A helical minibinder against a DUF4160 protein

The surface this binder covers combines a stretch of strand, a short loop and the helix that follows. It offers exposed backbone groups, hydrophobic side chains and several positive charges. The target is a DUF4160 domain-containing protein from Burkholderiales, possibly one domain of a longer chain.

Target sequence: MKPKIAWVILNMPAVLPPFRAWRIVIYPNDHRPPHVHVLGVEEHARFELLCDLARVKLYSQKGFTLQQLRQLAAYLTRHIGQLCQQWENIHG

Starting binder sequence: GEMELSQRLAPQMIEVMIRRTEEVLRELEKVGGSPEMRKEAEEALKKLKKYKARGGGRDEEQLDYLDRDLKNMQDILEEIEEELAQ

The binder has 86 residues and meets the target with its first and third helices. On the target, the site runs from the strand at R55 to K62, through the loop of G63, F64 and T65, into the helix at L66 to T77. All structures and effects described here come from computation, and none from experiment. Every mutation is in the binder, and each mutant is made from and compared with the running best, initially the starting design.

The first mutant combines Q12S, R20L and Q74D. Binder Q12 rests on target K57 and hydrogen-bonds to the L58 backbone, while R20 lies against target K62. Binder Q74 hydrogen-bonds to target Q61 and the backbone of G63 and F64. The combination is predicted to be strongly deleterious. No reliable binding pose emerges, and the loss cannot be assigned among the three mutations.

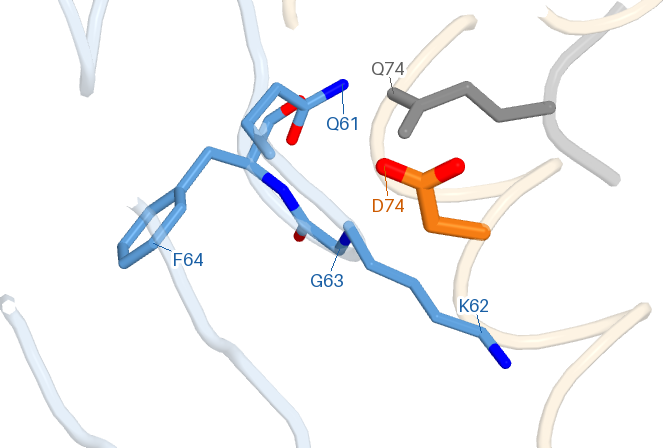
Q74D overlaid on the earlier pose near target Q61 to F64, with the old side chain gray, the new one orange and target residues blue. Here and below, any dashes link polar atoms that lie close in one sampled model; some don't hold up in repeat predictions, and the text doesn't count them.

R20L is next made alone, removing a positive charge that sits beside the like charge of target K62. It too is predicted to be strongly deleterious, leaving the pose uncertain. Relieving an apparent repulsion does not help here, perhaps because the arginine's packing against K62 matters more.

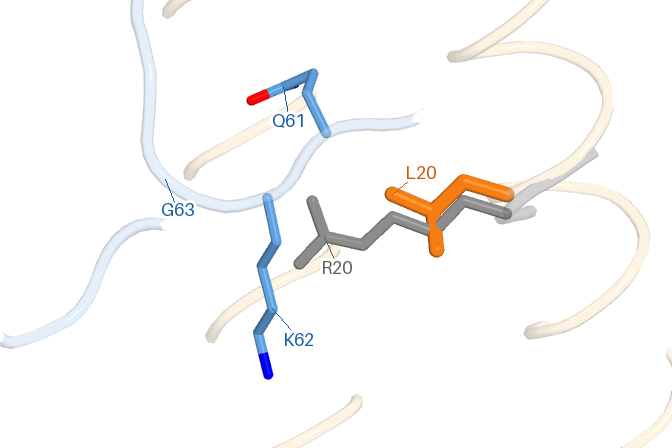
R20L near target Q61, K62 and G63.

L9F, K71F and E81A come together. Binder L9 packs against target R70 and A73, K71 grazes target T65, and E81 forms a salt bridge with target K62. The predicted effect is severely deleterious, with no dependable pose. Aromatic crowding or the missing salt bridge could each contribute.

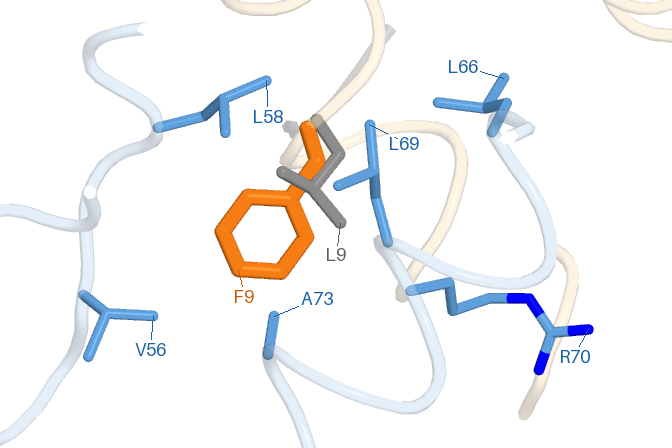
L9F overlaid on the earlier pose, near target L69, R70 and A73.

Q12L replaces the amide that lies along target K57 and bonds to the L58 backbone. This mutation is predicted to be strongly deleterious, and the binder has no clear placement. Leucine cannot hydrogen-bond through its side chain, which suggests that the polar link to the strand is important.

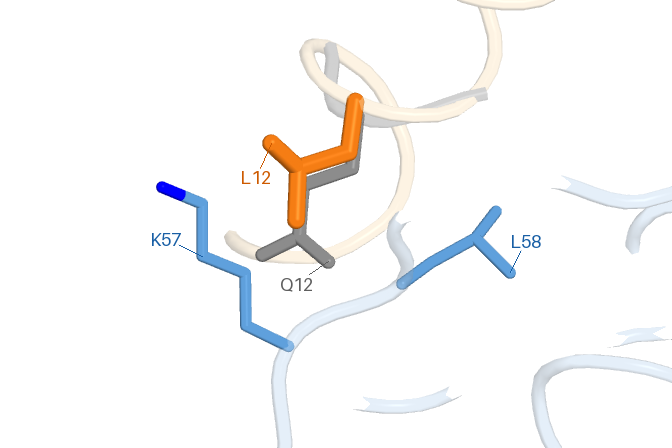
Q12L beside target K57 and L58.

E2M alters a glutamate that packs against target R70 and forms a salt bridge with it. The change is predicted to be neutral, and the running best stands. Methionine makes no lasting contact. Binder L9 gains packing on target L58 and L69, while binder L5 leaves R70 and D67 loses its bond to the target L66 backbone. The salt bridge seems dispensable, possibly offset by the new packing.

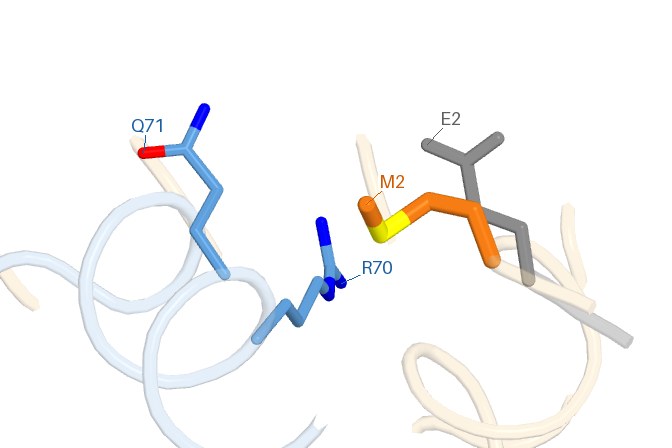
E2M near target R70 and Q71.

A10T enlarges an alanine that only brushes target L66. A strongly deleterious effect is predicted, with no trustworthy pose. Threonine's branched side chain may not fit this space, and it also favors helices less than alanine does.

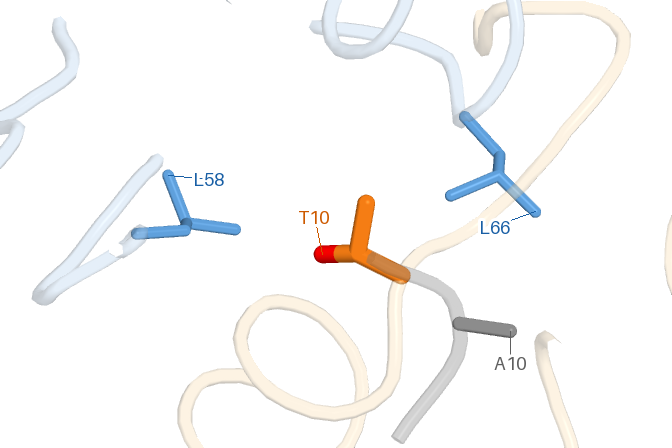
A10T overlaid on the earlier pose, near target L58 and L66.

In R19H, the outgoing arginine donates a hydrogen bond to the backbone of target Y59. The mutation is predicted to be deleterious. Histidine holds no steady contact with the target, probably because it lacks the reach.

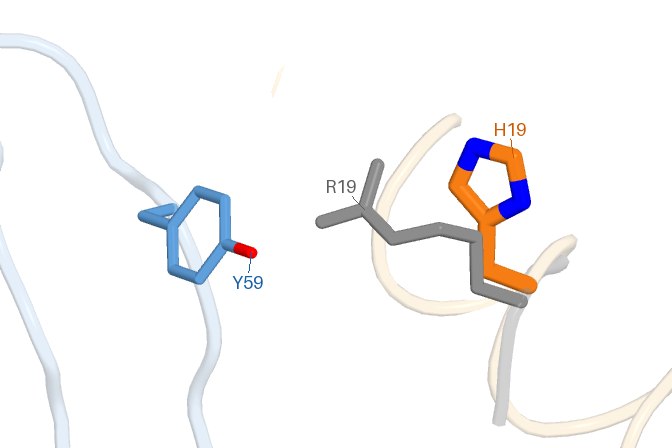
R19H beside target Y59.

The next mutant carries M17Y, R19Y and L63V. Binder M17 and L63 lightly touch target Q61 and L66 respectively, and R19 supplies the bond to Y59. Together they are predicted to be strongly deleterious, and no convincing pose is found. Losing the arginine again is a plausible cause, though the other mutations may share responsibility.

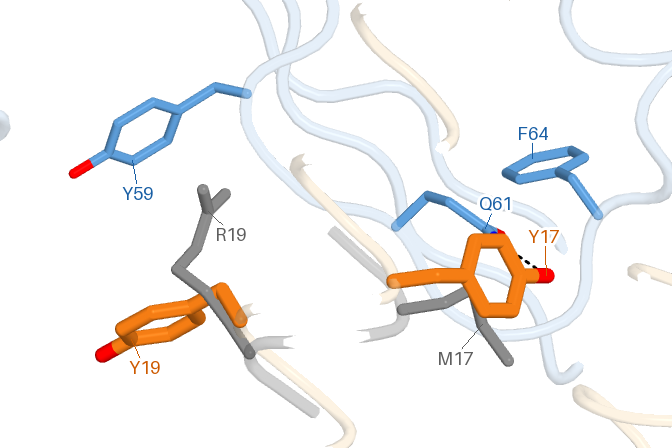
R19Y and M17Y near target Y59, Q61 and F64.

L9I exchanges the leucine on target R70 and A73 for its isomer. This is predicted to be beneficial, and the mutant becomes the running best. Isoleucine keeps both contacts and adds target L69. Binder A10 and L66 now pack on target L66, and binder E60 forms a salt bridge with R70 as E2 and L5 leave that arginine. The altered branching appears to seat the binder better against the target helix.

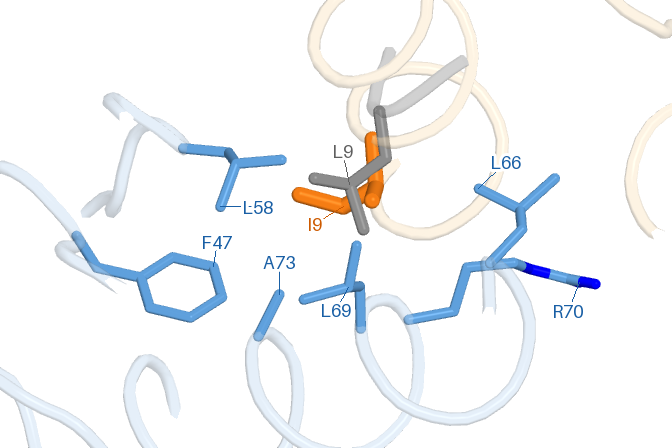
L9I near target L58, L66, L69, R70 and A73.

On this background, E81K reverses the charge of a glutamate that now only skims target K62. The reversal is predicted to be strongly deleterious and leaves no well-defined pose. A lysine here would join binder R20 near K62, so accumulated positive charge is a likely explanation.

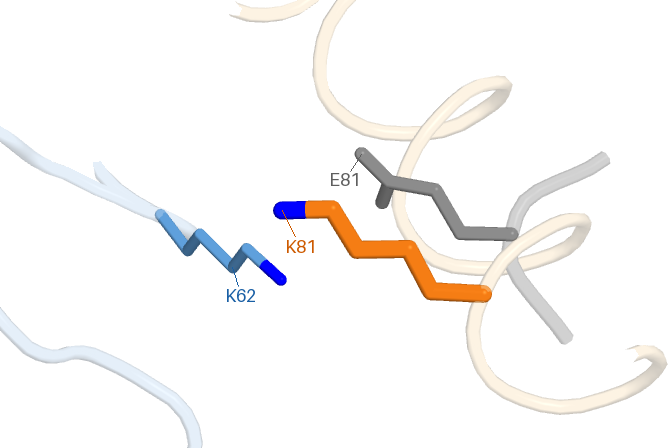
E81K overlaid on the earlier pose, beside target K62.

R8D, V16L and E60W follow as a set. Binder R8 lies against the similarly charged target R55, V16 packs on target L58 and S60, and E60 pairs with target R70. The set is predicted to be severely deleterious. Without a reliable pose, the effects of charge reversal, added bulk and the lost salt bridge cannot be separated.

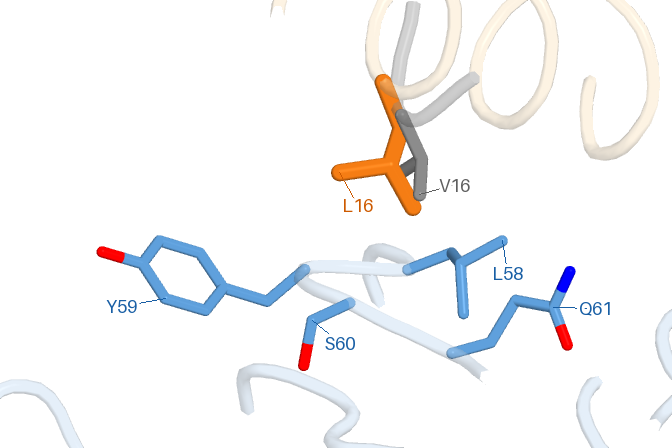
V16L beside target L58, Y59, S60 and Q61.

L5W, S6D and A10Y all face the target helix, where binder L5 covers A73 and A74, S6 hydrogen-bonds to R70, and A10 rests on L66. Their predicted effect is strongly deleterious, and the pose is again unresolved. Large rings may hold the helices apart, although no mutation is tested alone.

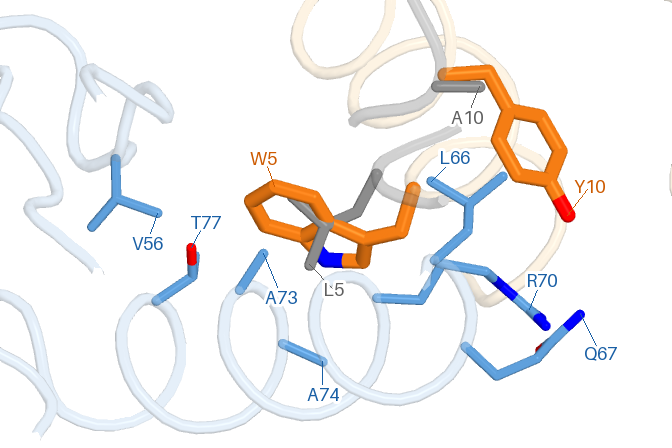
L5W and A10Y near target L66, R70, A73 and A74.

Q12N shortens the side chain that contacts target K57 and the L58 backbone, while retaining its amide. It is predicted to be strongly deleterious, with no credible pose. Taken with Q12L, this suggests that the position needs both the amide and the length to deliver it.

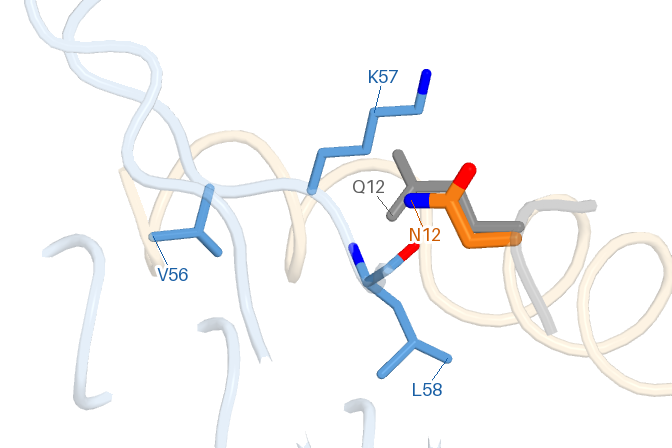
Q12N overlaid on the earlier pose, near target V56, K57 and L58.

Q74K puts an amine in place of the amide bonded to target Q61, G63 and F64. Here the prediction is strongly deleterious, and no firm pose results. Glutamine both donates and accepts hydrogen bonds, whereas lysine only donates and would bring positive charge near target K62.

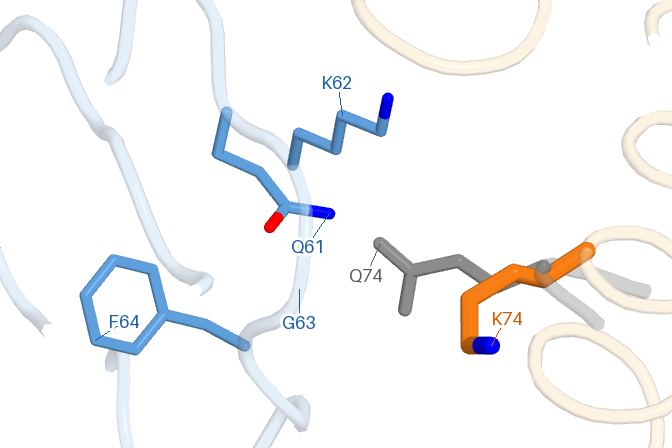
Q74K beside target Q61, K62, G63 and F64.

Q12Y, M13F and E60W introduce aromatic rings. Binder Q12 bonds to the target strand, M13 packs among target L58, T65, L66 and L69, and E60 pairs with target R70. The mutant is predicted to be strongly deleterious. The tyrosine packs on K57 and L58 without the backbone bond, the phenylalanine keeps the leucines but loses T65, and the tryptophan finds no steady partner. Binder D67 takes up R70, while L5 loses target A73 and A74. The new packing apparently cannot repay these losses.

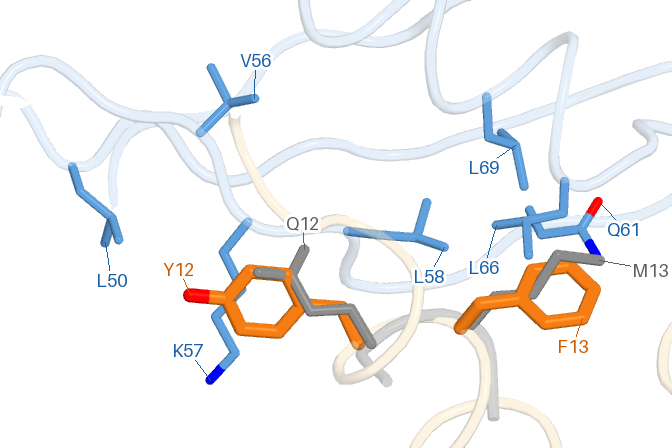
M13F and Q12Y near target K57, L58, L66 and L69.

Another mutant joins P11Q, K71Q and E78D. Binder K71 packs on target T65, while P11 and E78 make no consistent target contact. This combination is predicted to be strongly beneficial and becomes the running best. Q71 still packs on T65, Q11 stays clear of the target, and D78 just reaches target K62, so the contacts explain little. Removing a proline may regularize the first helix, and removing a lysine may suit a positive surface, but neither effect is isolated.

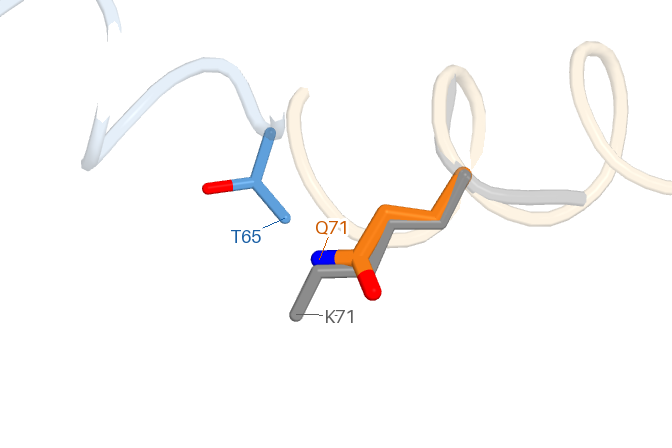
K71Q beside target T65.

Q74F substitutes a ring for the glutamine that bonds to target Q61 and the loop backbone. It is predicted to be deleterious. Phenylalanine only grazes target Q61 and F64, and binder R20 no longer packs on target K62. As with lysine, the likely cost is the loss of glutamine's hydrogen-bonding pattern.

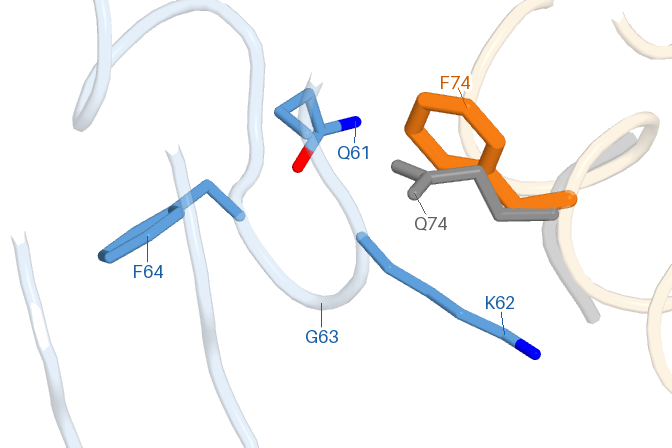
Q74F beside target Q61, K62, G63 and F64.

The best design overall carries L9I, P11Q, K71Q and E78D. It is predicted to be a large improvement on the start, and its interface is modelled with confidence.

Final binder sequence: GEMELSQRIAQQMIEVMIRRTEEVLRELEKVGGSPEMRKEAEEALKKLKKYKARGGGRDEEQLDYLDRDLQNMQDILDEIEEELAQ

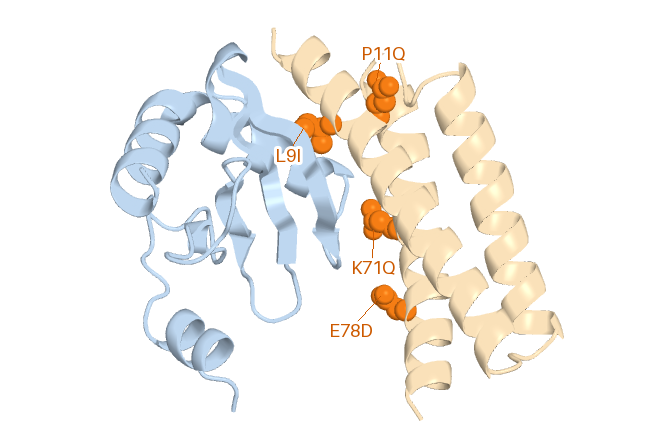
The final complex, with the target pale blue, the binder pale orange and side chains that differ from the start as orange spheres.

For this target, the predictions favor a closely fitted hydrophobic center bordered by hydrogen bonds to exposed backbone. Isoleucine at binder position 9 and alanine at 10 suit the target helix, alongside L5, M13, V16, L66 and L70, which cover the target's leucines and alanines. The target's strand and loop call for glutamine at binder positions 12 and 74 and arginine at 19. Near target K62, the predictions favor keeping binder R20 and the acidic E81. Binder S6 and E60 engage target R70, while E2 appears replaceable. Q11, Q71 and D78 are supported only as a group.

The changes to avoid are those that shorten or remove the side chains bonded to target backbone, put lysine at binder position 74 or 81, or enlarge A10. Aromatic substitutions are also disfavored wherever they are tried, though mostly in combination with other mutations.